# Redesigning a minibinder against a halobacterial nucleotidyltransferase

The target is a nucleotidyltransferase family protein from Halobacteria.

Target sequence: MTRGELPVVDPPFDGSDQPAGRAEGTVVGVVLAAGTSTRYGARNKLLTEWASEPIVRHAARTVERSSLDATVVVVGHDAAAVRGAVEGRVDAVVRNERYAEGQDTSVERGVEAARDRDADAVLFALGDMPRVAVESVNRLVAAYHHGVGDALAVAHQGQRGNPVIFDSKYFPALSNVSGDGGGRQILLAADESALVETGDPGVLLDVDTPQHLEEL

Starting binder: RRAKIREEIRALFRYHFRGKTAERYQSLFERIADGDESALEELREAIAGRPRKWRAIRSHLRRILAAQ

Computed backbone of the complex, before any changes:
């Protein structure tokens, strides 16, 4: 038994296998897009264009097209510009005024938005990960609905990626995280947590440099 | 064929059960793969507090068996 490692599960069916009763329980998708990129000396990376659109728009579109009941974007740094990149394509844009205190405050804000919608679960995606496939998000949501676990993340070749999903029983813990790894710590400590293998390298690909963008 | 059905049922249970629960239910998995209806009812009762998991297992088992 190795602490800090999560078991990897392989869905035994393709992405078209959708169980009855998917209308039960609500899952709100939250795109975290409040962070800064000033330590790279460049403009906000979320607004950098790839394939003629800002990368945050690509990330938000993936979540919006997935099997989720609502899509909320949490903005903070450059809030007006990031909102402009995604509004009209998502169900809500909410501001985290405490974004400078760390990503955990954006997670808190996302939980608040999910709770306001009476969500049974929240899925967190990152605004700087434009290559996550809709099918990968759908596999994660399906695993949650199948009862595989109440805190799950996607994986590629066994390596943990994004997005992640948490049942509402974790909303209090998510609202009280401190430090940079709060959601990760909850995932690692949760009962029956698991990684859902997707075969999608996009779940590991965030954009931190212009070279990352060229390699997309 | 029956060997393929057994493989699919085993994959389904690995998706749903891990660690000690997989060990605990190992013989139930094999009995269910052999068509033992009483083993399936034993599983239903063992996970009665997990209705999403039961519904998914039942739905997917039905699909596996119908494909033959």

Every structure here is computed rather than measured, as is every verdict on whether a change helps, hurts or preserves binding.

## Step 1: R52E + K53E

Our model estimates that R52E + K53E sharply diminishes binding. In the starting binder, both residues sit on helix 4. R52 forms a salt bridge with the target's D150, packs against Y144 and hydrogen-bonds to its backbone, while K53 rests on the target's G147 and bonds to that backbone.

With two glutamates, the binder has no reliable placement. Putting negative charge near an aspartate is a likely problem, though the two substitutions can't be judged separately. The starting binder remains our working design.

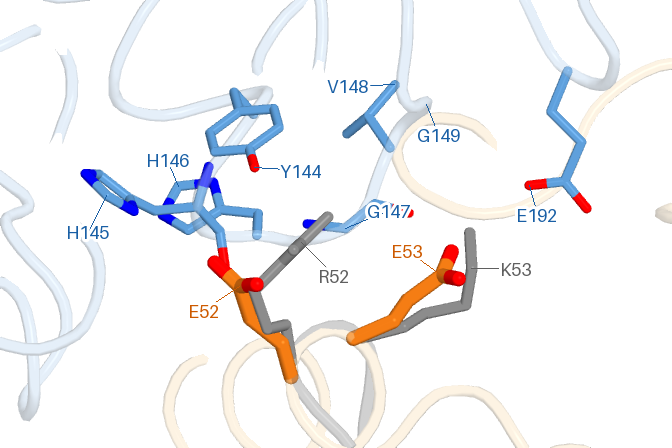
R52E + K53E overlaid on the earlier pose near target Y144, H146, G147 and E192, with old side chains in gray, new ones in orange and target residues in blue. Dashes in these pictures mark polar contacts in a single prediction; only those that persist from model to model count as bonds in the text.

## Step 2: Y15I + H60I

In the Y15I + H60I variant, the predicted interaction is greatly weakened. The binder's Y15, on helix 1, lies against the target's V9, P11, P12, F13, A143, H146 and V148, and hydrogen-bonds to H146. On helix 4, H60 touches target F13 and bonds to D17.

Isoleucine is hydrophobic, but it has neither a flat ring nor a side-chain group for hydrogen bonding. Those losses may explain why no convincing complex emerges. We keep Y15 and H60.

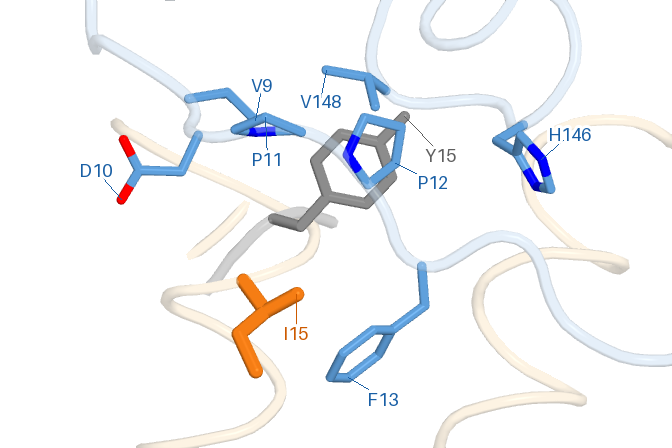
Y15I among target V9, P11, P12, F13, H146 and V148.

## Step 3: L12H + R14M

On the matter of L12H + R14M, predicted binding suffers badly, and the model can't settle on a pose. These helix 1 residues only graze the target, L12 at P12 and R14 at V9, so their contacts don't explain the drop. Perhaps a polar histidine disturbs the binder's own packing. Neither substitution is kept.

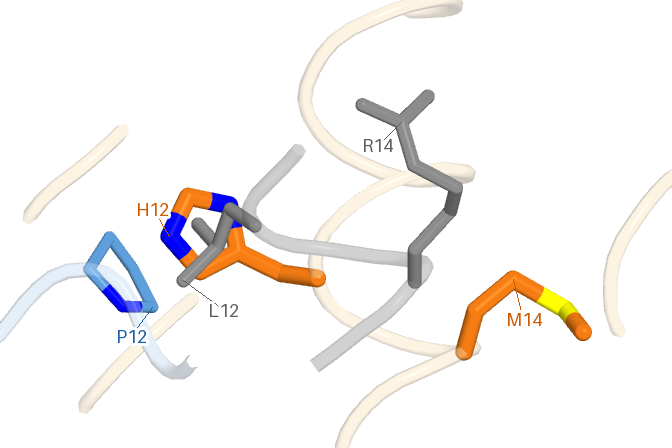
L12H + R14M beside target P12.

## Step 4: R63E

Here's the takeaway for R63E: predicted binding deteriorates severely. R63, toward the end of the binder's helix 4, forms a salt bridge with the target's D17. This one substitution is enough to leave the binding mode uncertain, plausibly because it turns an attraction into a repulsion between two carboxylates. The arginine stays.

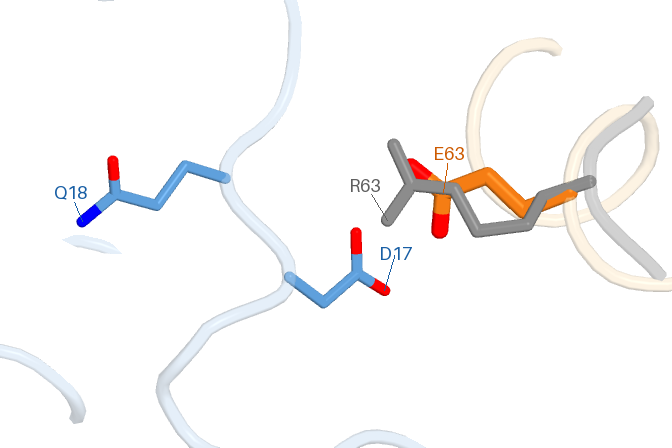
R63E overlaid on the earlier pose, next to target D17 and Q18.

## Step 5: H16F

Our model estimates that H16F leaves binding about the same. The binder's H16, on helix 1, leans on target H146. Phenylalanine keeps that contact and also reaches target V148, while the hydrogen bond from binder H60 to target D17 disappears. Either ring seems acceptable here, but with no clear gain, the working design keeps histidine.

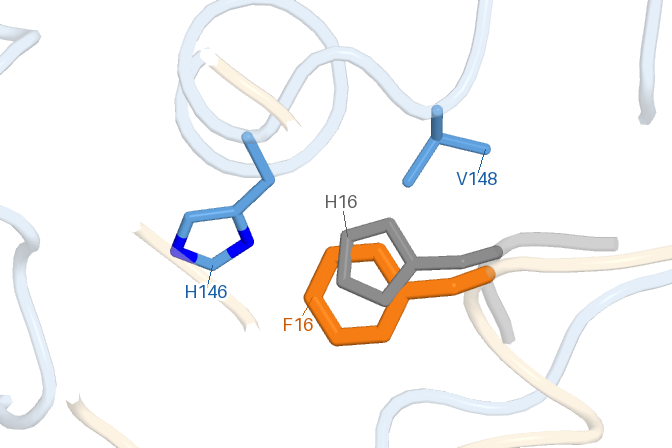
H16F with target H146 and V148.

## Step 6: Y15H + K53S + R63H

In the Y15H + K53S + R63H variant, the interaction is predicted to be much weaker, with no trustworthy pose. Three binder contacts are disturbed at once. Histidine offers a smaller, more polar ring to the target patch around V9, P11 and V148. Serine lacks lysine's reach toward target G147, and a mostly neutral histidine is a poor substitute for arginine opposite target D17. Any of these could be responsible, and none carries forward.

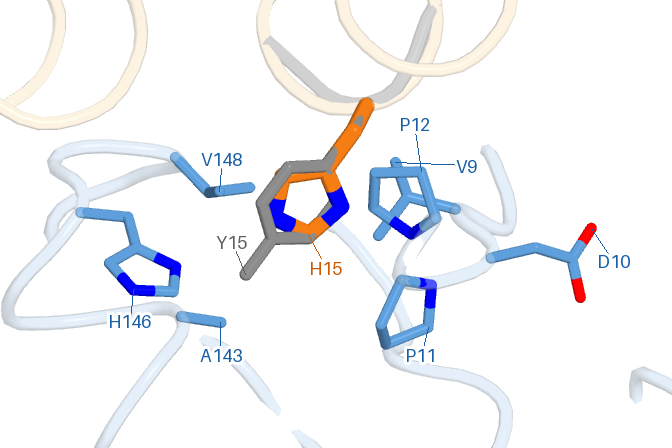
Y15H overlaid on the earlier pose, amid target V9, P11, P12, A143, H146 and V148.

## Step 7: R18P

On the matter of R18P, predicted binding improves. In the loop after the binder's helix 1, R18 packs against the target's P7, V9 and A194 and hydrogen-bonds to the backbones of V148 and E192. Proline gives up those bonds, keeps the packing and adds a nonpolar contact with V148. Elsewhere, binder H16 gains a bond to the backbone of target H146, and binder H60 loses its bond to target D17.

A compact, nonpolar ring probably suits this pocket of proline, valines and alanine, and it may stiffen the loop too. R18P enters the working design.

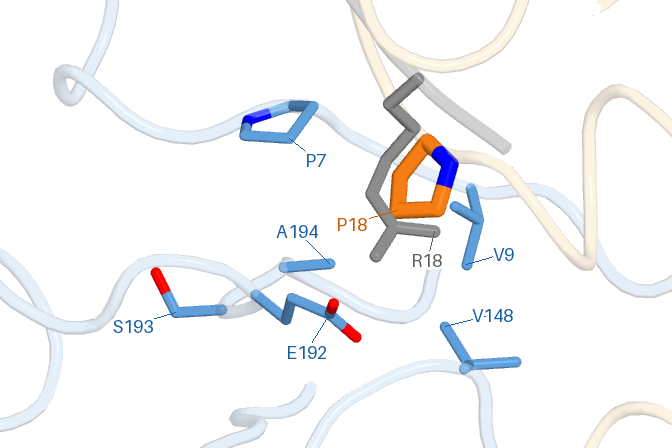
R18P surrounded by target P7, V9, V148, E192 and A194.

## Step 8: R52E + R55M + A56Y

Here's the takeaway for R52E + R55M + A56Y: computed binding falls steeply. In the working design, R52 engages the target's Y144 and H145 and pairs with both D150 and D167. Glutamate abandons all of these for a salt bridge with target R22. Binder M55 also touches R22, where R55 had no lasting contact. Tyrosine at 56 keeps alanine's contact with target H146, adds P19 and H145, and hydrogen-bonds to R22 and E24.

Binder R63 picks up target F13, but Y15 stops packing on that residue, and binder K53 stops packing on target G147. The new contacts apparently can't make up for the ones displaced, and we drop all three substitutions.

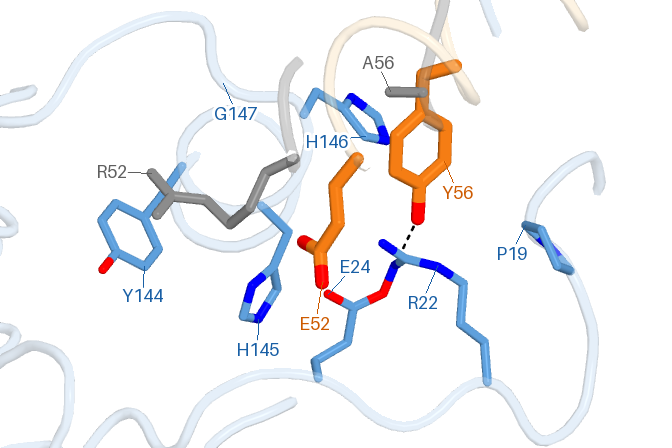
R52E + A56Y near target P19, R22, E24, Y144, H145 and H146.

## Step 9: R14K + Y15F

Our model estimates that R14K + Y15F greatly diminishes binding. Both substitutions look conservative, yet the complex can no longer be placed with confidence. Binder R14 merely brushes target V9, whereas Y15 is extensively engaged. Phenylalanine removes only its hydroxyl, which suggests that the hydrogen bond to target H146 matters, although R14K could contribute. The working design is unchanged.

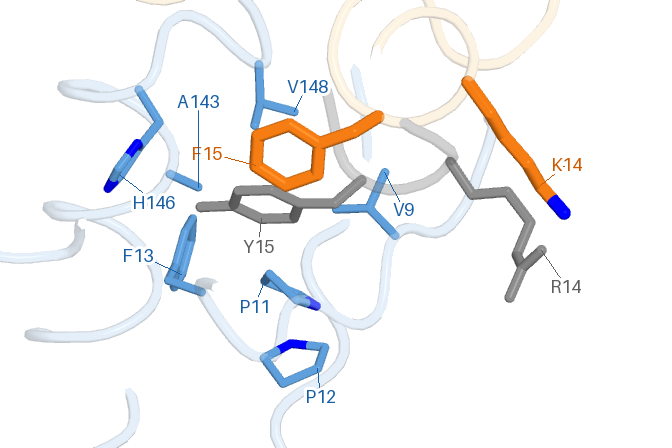
R14K + Y15F with target V9, P11, P12, F13, H146 and V148.

## Step 10: G19Y + A56Q

In the G19Y + A56Q variant, the modelled interaction is weakened. The binder's loop residue G19 makes only glancing contact with target P7. Tyrosine packs against P7, E192 and S193 and bonds to the backbone of V148. On helix 4, glutamine still touches target H146 and adds a bond to the backbone of target A20.

However, binder P18 loses target A194, and binder R52 loses its salt bridge to target D150. The larger side chains may be nudging their neighbors out of position. We leave both behind.

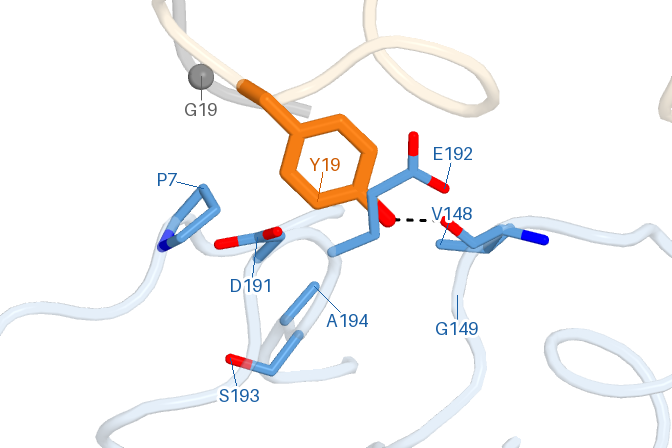
G19Y alongside target P7, V148, E192, S193 and A194.

## Step 11: R14T + R52L

On the matter of R14T + R52L, expected binding suffers heavily, and no dependable pose is found. Leucine at binder position 52 might still pack against target Y144, but it can't form arginine's salt bridges with D150 and D167. That seems a likelier cause than altering R14's faint contact with target V9, though threonine is also less favorable in a helix. Both arginines stay.

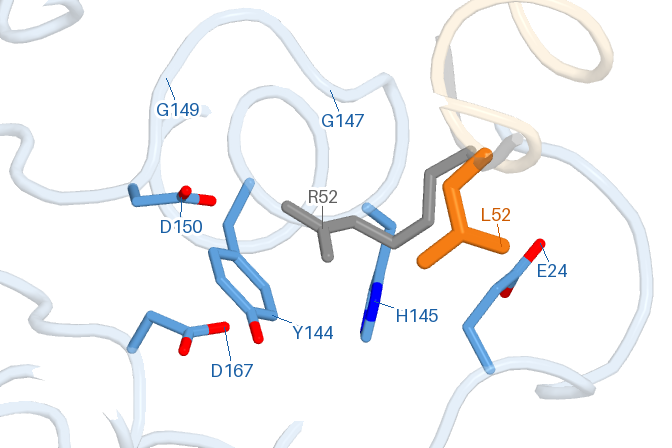
R52L overlaid on the earlier pose, near target Y144, H145, D150 and D167.

## Step 12: L12A + R50N + R52L

Here's the takeaway for L12A + R50N + R52L: predicted binding deteriorates drastically. Alanine trims binder L12, which sits at the edge of target P12. Asparagine removes the charge that loop residue R50 uses to pair with target E192, and leucine again removes the charge at 52. The binder's position becomes unclear. R52L is a suspect shared with step 11, but it is never tested alone. We carry none of these forward.

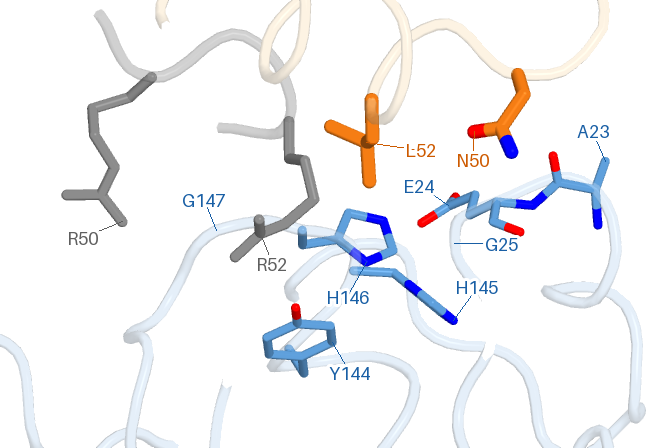
R50N + R52L near target E24, Y144, H145, H146 and G147.

## Step 13: H16E + R52K + H60N

Our model estimates that H16E + R52K + H60N strongly reduces binding, leaving no well-defined complex. Binder H16 and H60 both rest on target H146, with H60 also touching target F13, and this variant removes both rings. Lysine preserves the charge at 52 but lacks arginine's broad, flat hydrogen-bonding group. With three changes together, we can't say whether lysine alone would do. The working design stands.

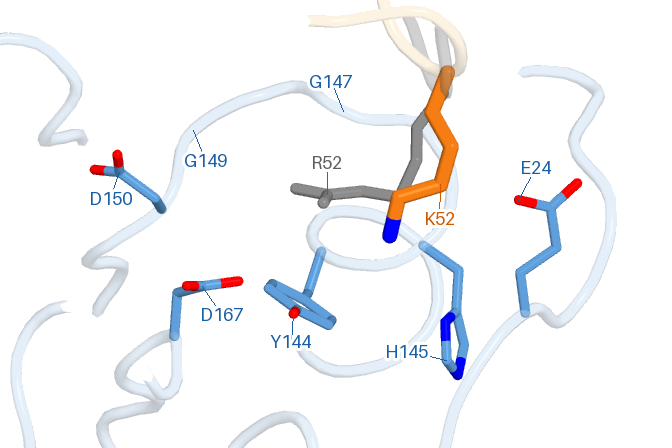
R52K facing target Y144, H145, D150 and D167.

## Step 14: F13H + R50N

In the F13H + R50N variant, the predicted interaction is strengthened. Binder position 13, on helix 1, has no consistent target contact with either side chain. N50 gives up arginine's packing and salt bridge with target E192 and only skims G147, while binder R52 gains packing against G147.

The E192 salt bridge appears dispensable, which also shifts suspicion in step 12 toward L12A and R52L. The contacts don't clearly explain the gain or show which substitution provides it. Both join the working design.

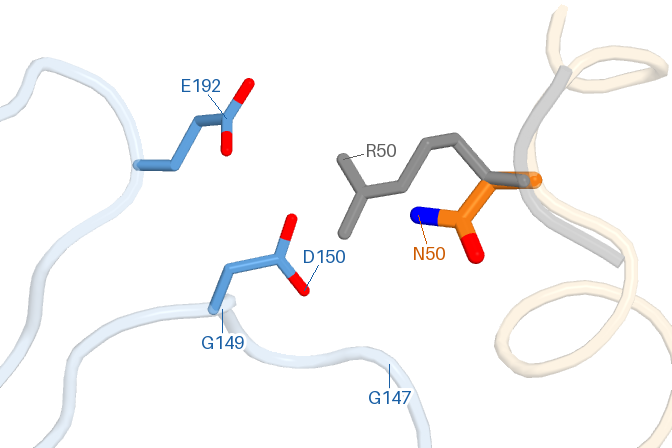
R50N near target G147, G149, D150 and E192.

## Step 15: A11I + R52Y

On the matter of A11I + R52Y, computed binding suffers greatly, and the pose is unresolved. Binder A11 just reaches target P12, so a branched isoleucine might crowd that spot. Tyrosine at 52 can pack and hydrogen-bond, but it can't reproduce arginine's salt bridge with target D150. Either change could be at fault, and we keep neither.

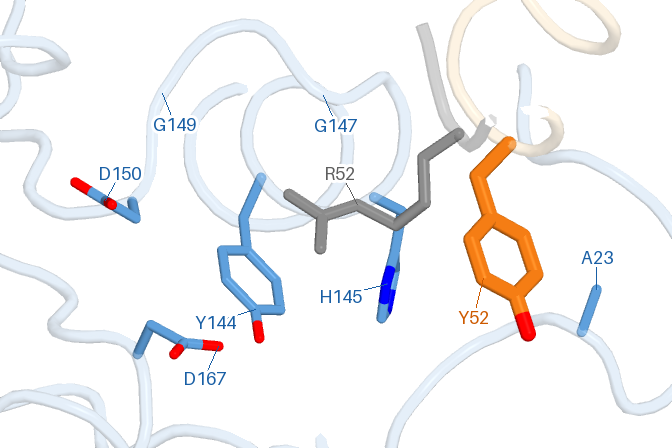
R52Y beside target Y144, H145, G147, D150 and D167.

## Step 16: I5T + I9V + A56S

Here's the takeaway for I5T + I9V + A56S: predicted binding improves. Binder positions 5 and 9, on helix 1, make no sustained target contact before or after. Serine at 56 rests on target H146 as alanine did, and binder H16 loses its bond to that residue's backbone.

The contacts offer no obvious explanation. The smaller helix 1 side chains may subtly adjust the binder's fold, but no single substitution can take the credit. All three are kept.

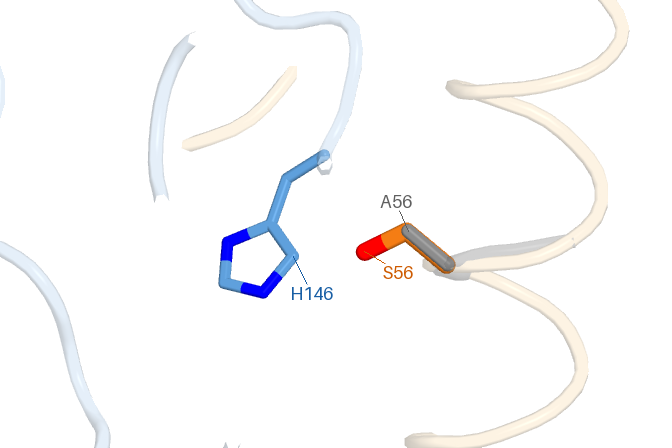
A56S against target H146.

## The resulting design

The best design overall carries I5T + I9V + F13H + R18P + R50N + A56S. It is predicted to bind far better than the starting binder, with a confidently modelled interface.

Final binder: RRAKTREEVRALHRYHFPGKTAERYQSLFERIADGDESALEELREAIAGNPRKWRSIRSHLRRILAAQ

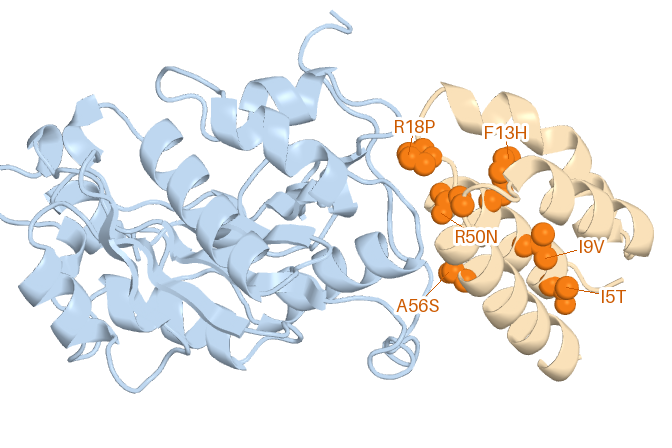
The final complex, with the target in pale blue, the binder in pale orange and side chains that differ from the start as orange spheres.

## What this target wants

The predictions favor a binder that surrounds the target's Y144 to V148 stretch while covering the nonpolar residues near its N-terminus. Tyrosine at binder position 15 spans both regions and hydrogen-bonds to target H146. Arginine at 52 packs against target Y144 and H145, bonds to the Y144 backbone and pairs with D150. Every variant replacing either residue is predicted to be much worse, although each also carries other substitutions.

Around these anchors, the predictions favor proline at binder position 18, against target P7, V9, V148 and A194. This is the only improvement traced to a single substitution. Position 16 accepts a histidine or phenylalanine ring against target H146, and position 56 seems to suit a small alanine or serine. The final binder also keeps L12 on target F13, K53 on target G147, and H60 on target F13 and H146, with its hydrogen bond to D17 restored.

The predictions argue against acidic side chains facing the target's aspartates. R63E is damaging on its own, even though R63's salt bridge is not among the final design's steady contacts. Bulky additions at binder positions 19 and 56 also look risky, since the variants carrying them gain new contacts while losing established ones around Y15, P18 or R52.